# Antibody side chains against an Aha1-like domain

The target is an Activator of Hsp90 ATPase homologue 1/2-like C-terminal domain-containing protein from Nitrososphaerota: MNDLEIRKIIEIDASPETVFKALSDPEEITQWFPDQAILEPKVGGKIKFTFFTKDVEPLDRDFFPEGEIVEFVPNKKLAYTWIPMGIPDFPRTIVTWNLEKIGQNKTRVTLTHSGFIGKPHELYKEHSYGWNYFTNRLIEYCNKK

The starting antibody Fv is: VH: QVQLQESGPGLVKPSETLSLTCTVSGFNVRYGFWHWVRQAPGKGLEWLGVIYGDGETYYNTPFTSRLTISVDTSKNQFSLKLSSVTAADTAVYYCARGSELAYRHWGQGTLVTVSS VL: EIVLTQSPDFQSVTPKEKVTITCRASQSVGSNLHWYQQKPDQSPKLLIKHASELESGIPSRFSGSGSGTDFTLTINSLEAEDAATYYCQQSGGDTYTFGQGTKLEIK

The two are predicted to dock like this:
């Protein structure tokens, strides 16, 4: 009850290698997720994303999450910290992507966003709505490849 | 741009149900945090409650037995029902969108008078 | 319930003066305190969010400060158009509350 977590399980008709590149390559991640990305693909690498989402679904403001990669296992796991700039008192949260091959051209992706300790509840819900939106875009992006 | 507009009857009889609708344009209601706030004549602002785009609600404690807030994603609207009204419920009713835990977008407000 | 108490309730001020309005919360709200301006027969207008962040489009003569339980709205060099009622609002608890309001009038 004190530790809220967002969890999404999706299946993508693509190899784990294709999906992992979509998550970890700065040129690919901007095709489905942030509008601009700094993403250094290694443990200790920096994450800086820019979402120009003022007056655009799913948000009504621009959004600037930053963080650091804490796990990097090629084609299997990517985890990074997530701290939106300009939102005071936002807890230190962690985004975790786990990939599991479940067929020759099919990957199960588990997204976990954890560390939403305490209030405010609306920030947790805002991220939940955002992940619903963007994981659908990830599926669309990878299935087109 | 996000815009909100309240609608509903301006006169309600005591003991009946006050019913208002807020029409949202420029933003899909399913992604938002939709609040009702009222202001009795000459008084301050009073938060009534919130509905999230997924239907989850939270009500201010004095209103939990009388208040229902609902969302209609097909019409991009959310609504207020306040049952068993008295003269004390006479107020200007505002709908507002929560953003960054504050209210950036407000409707124009609609006066509801409770009178026989 | 978190109670917000504003001071003063009313103030008559001369243009170009500096005006200070305070808001005290009965419990800590961290930085989750926001300020609104409301003119007669109008909806409230967000001025300051998260204690000190100026909302886009709001003149720089408005500023906010504080954290925890004690907060201040400052208007530097008051203009005639600033005559209004000002409210603080907290979002740090389970329910939201507003202060009772501070009415500013121009001499």
């Amino acid at each position: 009850m004190n530790d809220l977590e967002i969890r999404k399980i999706i299946e993508i008709d693509a190899s784990p290698e294709t999906v992992f590149k979509a998550l970890s390559d700065p040129e690919e991640i901007t095709q489905w997720f942030p509008d601009q990305a700094i993403l250094e693909p290694k443990v200790g690498g920096k994450i800086k994303f820019t979402f120009f989402t003022k007056d655009v679904e799913p948000l009504d403001r621009d959004f600037f999450p930053e963080g650091e990669i804490v796990e990097f296992v090629p084609n299997k796991k990517l985890a990074y910290t997530w701290i939106p700039m300009g939102i005071p008192d936002f807890p230190r949260t962690i985004v975790t992507w786990n990939l599991e091959k479940i067929g020759q051209n099919k990957t199960r992706v588990t997204l976990t966003h954890s560390g939403f300790i305490g209030k405010p509840h609306e920030l947790y819900k805002e991220h939940s709505y955002g992940w619903n939106y963007f994981t659908n875009r990830l599926i669309e992006y990878c299935n087109k490849k | 741009q996000v815009q909100l507009q309240e609608s509903g009857p301006g006169l309600v009889k005591p003991s009946e149900t006050l019913s208002l609708t807020c029409t949202v344009s420029g933003f899909n209601v399913r992604y938002g945090f939709w609040h009702w706030v009222r202001q009795a004549p000459g008084k301050g602002l009073e938060w009534l409650g919130v509905i999230y785009g997924d239907g989850e609600t939270y009500y201010n404690t004095p209103f939990t037995s009388r208040l229902t807030i609902s969302v209609d994603t097909s019409k991009n609207q959310f609504s207020l029902k306040l049952s068993s009204v008295t003269a004390a419920d006479t107020a200007v009713y505002y709908c507002a969108r929560g953003s960054e835990l504050a209210y950036r977008h407000w409707g124009q407000g609609t006066l509801v008078t409770v009178s026989s | 319930e978190i109670v917000l108490t504003q001071s003063p309730d009313f103030q008559s001020v001369t243009p170009k003066e500096k005006v200070t309005i305070t808001c005290r919360a009965s419990q800590s709200v961290g930085s989750n305190l926001h300020w609104y301006q409301q003119k007669p027969d109008q909806s409230p207008k967000l001025l300051i969010k998260h204690a000190s962040e100026l909302e886009s489009g709001i003149p720089s003569r408005f500023s906010g400060s504080g954290s925890g339980t004690d907060f201040t709205l400052t208007i530097n060099s008051l203009e005639a158009e600033d005559a209004a009622t000002y409210y603080c609002q907290q979002s740090g608890g389970d329910t939201y509350t507003f202060g009772q309001g501070t009415k500013l009038e121009i001499k």

The site spans target loops around Asp60, Pro88 and Lys119, and a helical face running from His121 to Asn132. Antibody residues are marked VH or VL, unmarked residues belong to the target, and numbering is sequential along each chain. All structures and binding effects are computed, not measured, and may be mistaken.

## The VH loops and the pocket around Glu122

Problem: What does VH Phe33 to Ser do in CDR-H1?

Solution: It is expected to hurt. The ring rests against Glu122, Lys125, Glu126 and Tyr129. The variant cannot be placed reliably, so what serine does instead is unknown.

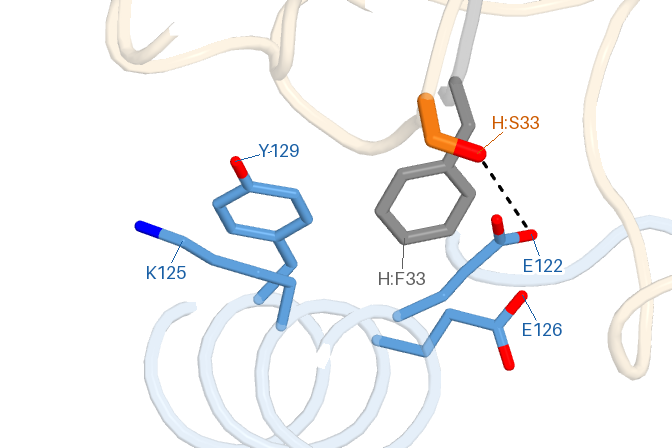
VH Phe33 to Ser near Glu122, Lys125, Glu126 and Tyr129, with the old side chain gray, the new orange and target residues blue. Throughout, dashed lines are the polar contacts of just the one model drawn; the text goes by what most predictions agree on, which may be fewer bonds.

Problem: What about VH Phe27 to Pro in CDR-H1 with VL Tyr96 to Leu in CDR-L3?

Solution: This is a far poorer predicted binder. The phenylalanine covers Pro58, Leu59 and Asp60, while the tyrosine hydrogen-bonds to Glu122, as leucine's side chain cannot. No dependable structure emerges, and either edit could be responsible.

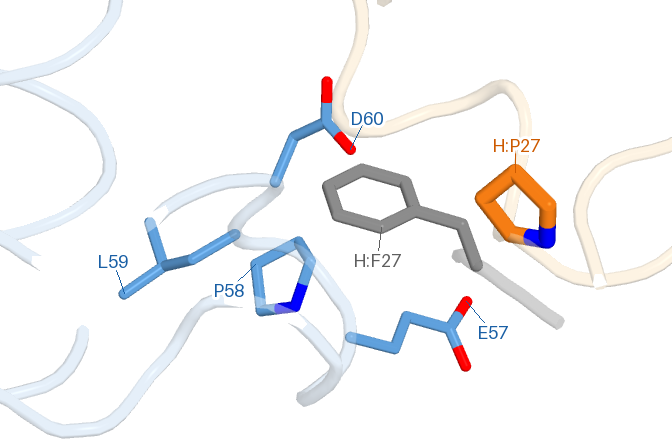
VH Phe27 to Pro beside Pro58, Leu59 and Asp60.

Problem: How does VH Tyr52 to Asp fare in CDR-H2?

Solution: It is predicted to diminish binding sharply. Tyrosine lies against His121, Glu122 and Lys125. The new arrangement is uncertain, but aspartate plausibly gives up that packing and brings negative charge near Glu122.

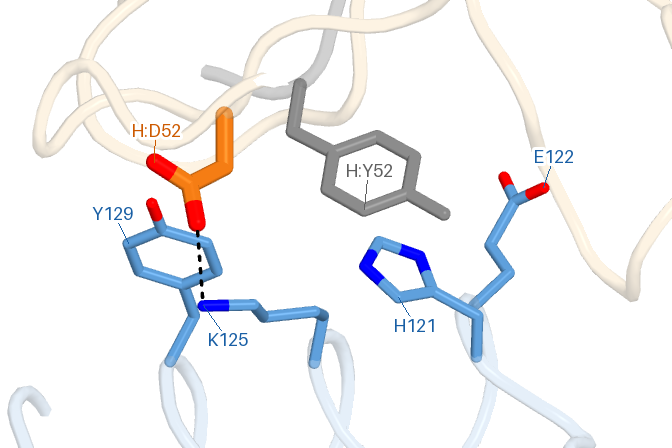
VH Tyr52 to Asp beside His121, Glu122 and Lys125.

Problem: What follows from VH Glu56 to Tyr in CDR-H2 plus VH Ser99 to Tyr in CDR-H3?

Solution: The pair is expected to hurt greatly. The glutamate forms a salt bridge with Lys125, and the serine a hydrogen bond with Asp60. Lost charge or added bulk could matter, but there is no trustworthy model to check.

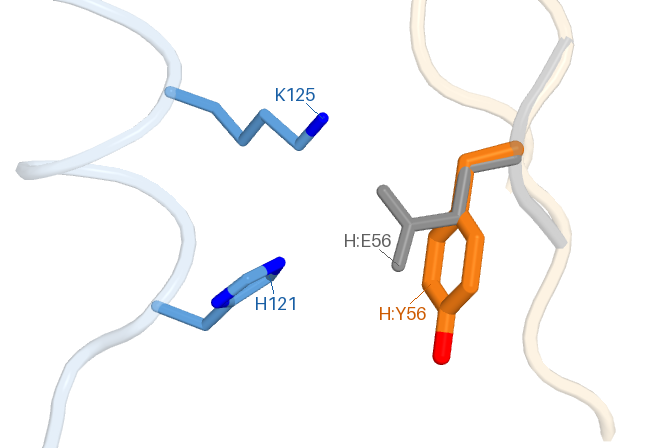
VH Glu56 to Tyr near His121 and Lys125, with the variant overlaid on the earlier pose.

Problem: And VH Phe27 to Val with VH Arg97 to Lys in CDR-H3?

Solution: Predicted binding falls steeply, leaving the start as the current lead. Valine offers the Pro58 loop less surface, and lysine may not reproduce arginine's packing and salt bridge with Asp60. Both are guesses, since the variant's placement is unresolved.

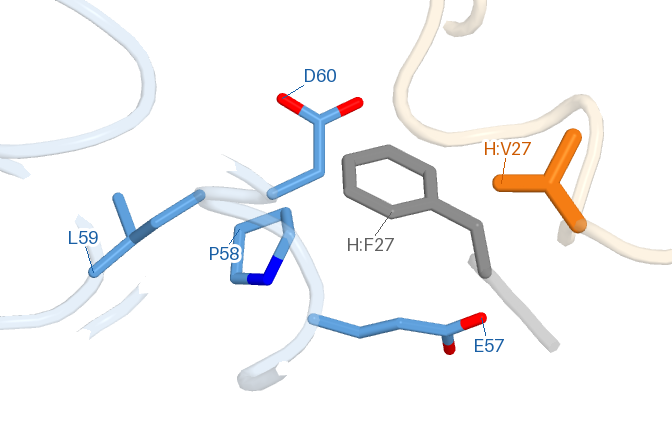
VH Phe27 to Val beside Pro58, Leu59 and Asp60.

Problem: What happens with VL Tyr96 to Arg?

Solution: It is predicted to boost binding and becomes the current lead. The hydrogen bond to Glu122 gives way to a salt bridge, suggesting that this carboxylate prefers a positive partner. VH Glu100 also gains a salt bridge with Arg61.

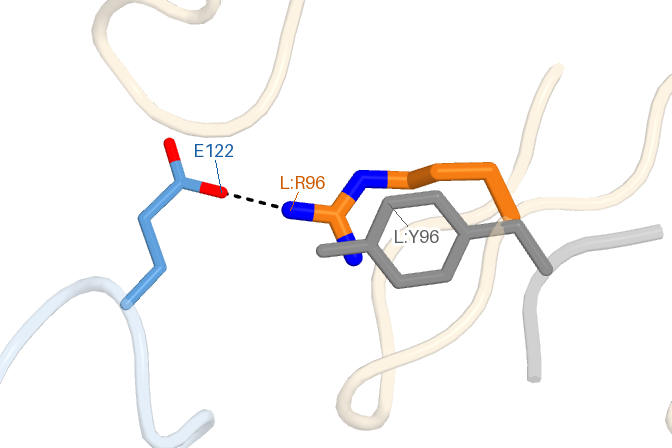
VL Tyr96 to Arg opposite Glu122.

## The Pro88 loop

Problem: How do VL Asn32 to Arg in CDR-L1 and VL Glu53 to Gln in CDR-L2 fare together?

Solution: They are expected to help, and both join the current lead. The asparagine has no consistent contact, whereas arginine hydrogen-bonds to the backbone of Pro88, Asp89 and Lys119 and leans on Pro120. Glutamine turns a glancing touch with Gly86 into a hydrogen bond to its backbone. Exposed carbonyls probably suit these donors, though neither edit earns credit alone. VL Asp94 also recovers its starting salt bridge with Lys119.

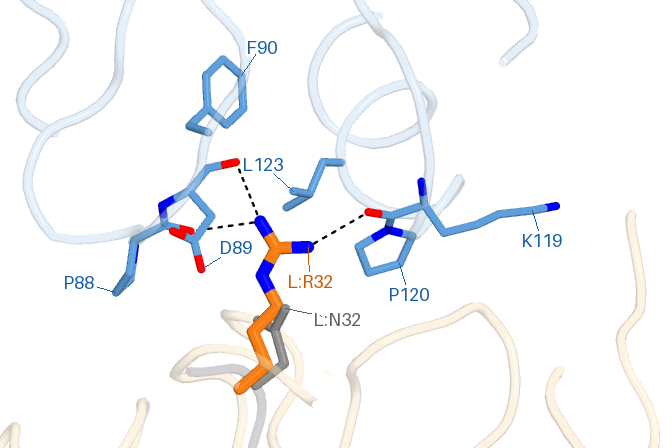
VL Asn32 to Arg among Pro88, Asp89, Lys119 and Pro120.

## The helical face and its flanking loops

Problem: What comes of VH Arg30 to Tyr in CDR-H1 with VH Gly53 to Ile in CDR-H2?

Solution: The result is a poorer predicted binder. Both original residues only graze Tyr129. Tyrosine now hydrogen-bonds to Asn132, and isoleucine meets Tyr129 through packing and a backbone hydrogen bond. VH Asp54 loses its bond to Tyr129, but the contacts do not clearly explain the decline.

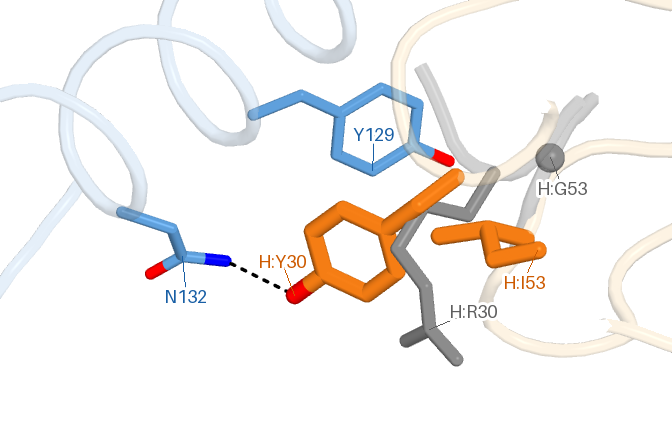
VH Arg30 to Tyr and VH Gly53 to Ile near Tyr129 and Asn132.

Problem: Within CDR-H3, what do VH Leu101 to Val and VH His105 to Ala do?

Solution: Together they are predicted to diminish binding. Leucine nestles against Pro120, Glu122 and Leu123, while valine merely brushes Asp60 and Arg61. Alanine drops histidine's faint contact with Asp60. Lost leucine packing is a plausible cause, though this step does not isolate it.

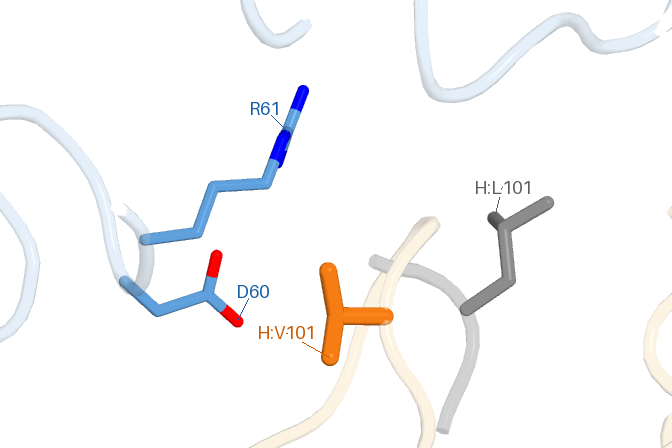
VH Leu101 to Val near Asp60 and Arg61, with the old binder overlaid on the new pose.

Problem: What about VH Ser99 to Leu alone?

Solution: Predicted binding is about unchanged, and serine stays. Its hydrogen bond to Asp60 is traded for light contact with Leu59, Asp60, Arg61 and Glu122, so that bond appears replaceable.

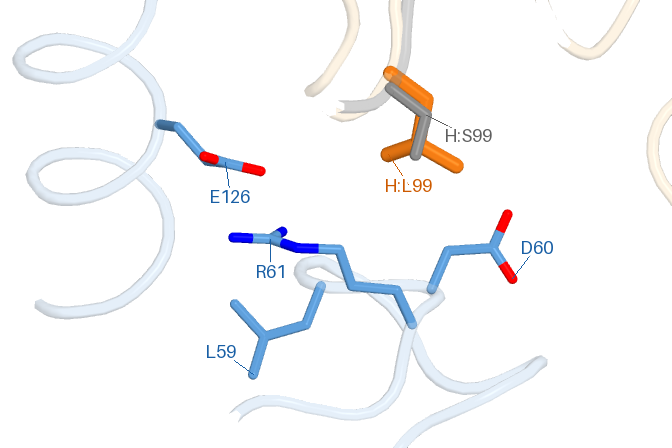
VH Ser99 to Leu near Leu59, Asp60 and Arg61.

Problem: How does VL Ser91 to Trp play out in CDR-L3?

Solution: It is expected to hurt. Serine skims Pro120, and tryptophan presses against Glu122. Meanwhile VH Asp54 loses Tyr129, and new VH backbone bonds form with Asp55 and Glu57. The bulky ring may shift the antibody at a net cost.

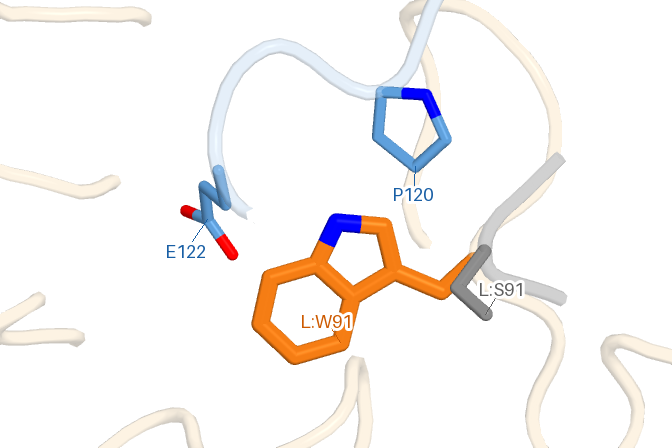
VL Ser91 to Trp beside Pro120 and Glu122.

Problem: Further along that loop, what does VL Asp94 to Trp do?

Solution: It gives a poorer predicted binder. Both side chains lie against Lys119 and His121, but only aspartate makes a salt bridge with Lys119 and a hydrogen bond to the His121 backbone. Packing apparently cannot replace those polar links.

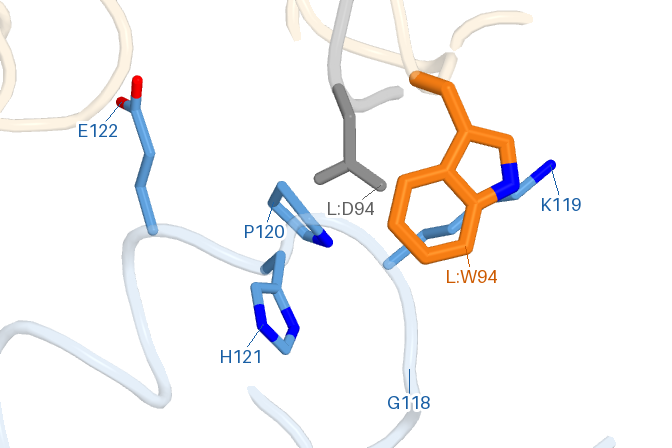
VL Asp94 to Trp beside Lys119 and His121.

Problem: What does VH Phe33 to Ser do on the current lead?

Solution: It is predicted to boost binding greatly and is carried forward. The ring's broad contact with the helix shrinks to a slight touch on Glu122, and VH Asp54 loses Tyr129. Elsewhere, VH Val2 and VH Gly26 pair backbone to backbone with Asp55 and Glu57.

The same edit is expected to hurt in the first step, so the three VL edits may provide enough anchoring for VH to resettle once the ring is gone. The backbone bonds alone are no explanation, since they also appear with VL Ser91 to Trp.

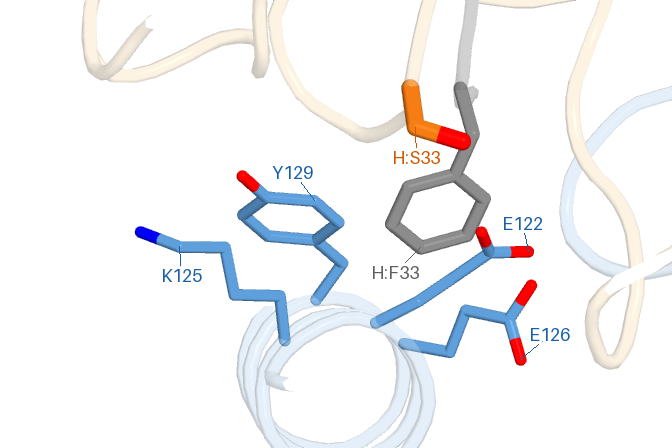
VH Phe33 to Ser facing Glu122, Lys125, Glu126 and Tyr129.

Problem: What is the effect of VH Glu100 to Leu in CDR-H3?

Solution: Binding is predicted to diminish. Leucine keeps the packing against Arg61 and Ile87 and the backbone hydrogen bond to Glu126, but forfeits the salt bridge with Arg61. Charge therefore seems important, although VH Ser99 also loses a backbone bond to Glu122.

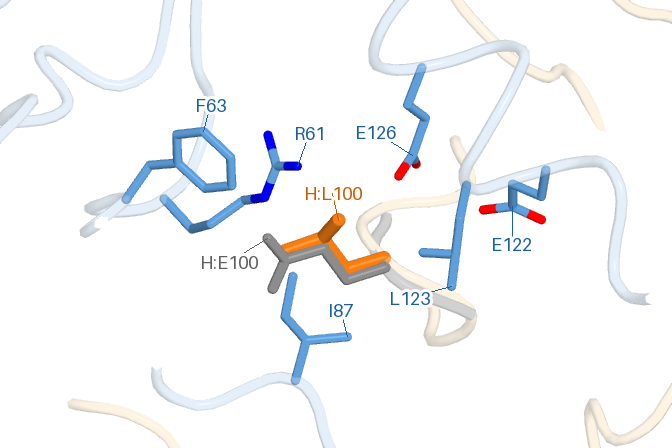
VH Glu100 to Leu among Arg61, Ile87 and Glu126.

## Between Pro88 and Pro120

Problem: How does VL Arg32 to Lys compare?

Solution: The edit is expected to hurt. Arginine hydrogen-bonds to the backbone of Pro88 and Asp89, whereas lysine only rests on Pro120. Since both are positive, arginine's reach and multiple donors probably make the difference.

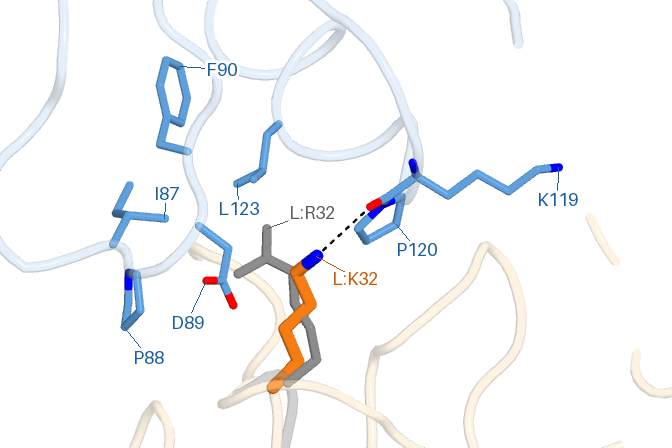
VL Arg32 to Lys near Pro88, Asp89 and Pro120.

## The whole interface

The best design of the series is a far better predicted binder than the start, with a confidently modelled interface. It combines VH Phe33 to Ser, VL Asn32 to Arg, VL Glu53 to Gln and VL Tyr96 to Arg.

Its sequence is: VH: QVQLQESGPGLVKPSETLSLTCTVSGFNVRYGSWHWVRQAPGKGLEWLGVIYGDGETYYNTPFTSRLTISVDTSKNQFSLKLSSVTAADTAVYYCARGSELAYRHWGQGTLVTVSS VL: EIVLTQSPDFQSVTPKEKVTITCRASQSVGSRLHWYQQKPDQSPKLLIKHASQLESGIPSRFSGSGSGTDFTLTINSLEAEDAATYYCQQSGGDTRTFGQGTKLEIK

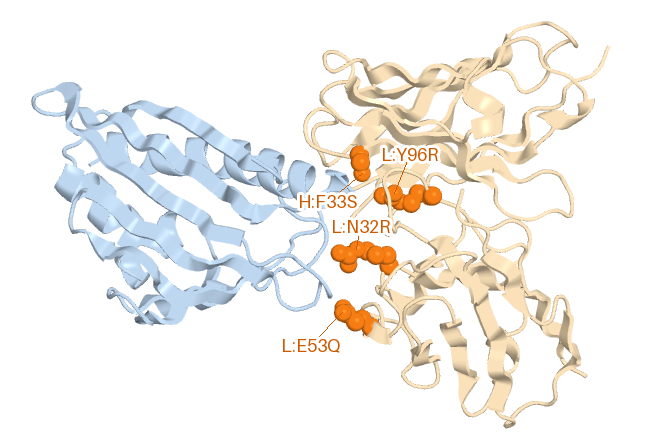
The final complex, with the target pale blue, the binder pale orange and side chains that differ from the start as orange spheres.

What does this target want? The predictions favor matched charges: VL Arg96 for Glu122, VL Asp94 for Lys119 and VH Glu100 for Arg61. They favor hydrogen-bond donors along the backbone of the Pro88 loop, namely VL Arg32 and perhaps VL Gln53. Packing appears to rely on aromatic VH Tyr52 and, judging only from paired edits, VH Phe27 and VH Leu101. Small VH Ser33 is preferred only with the VL edits in place. The predictions discourage replacing salt bridges with hydrophobic contact, putting tryptophan in place of VL Ser91, and treating lysine as a stand-in for VL Arg32.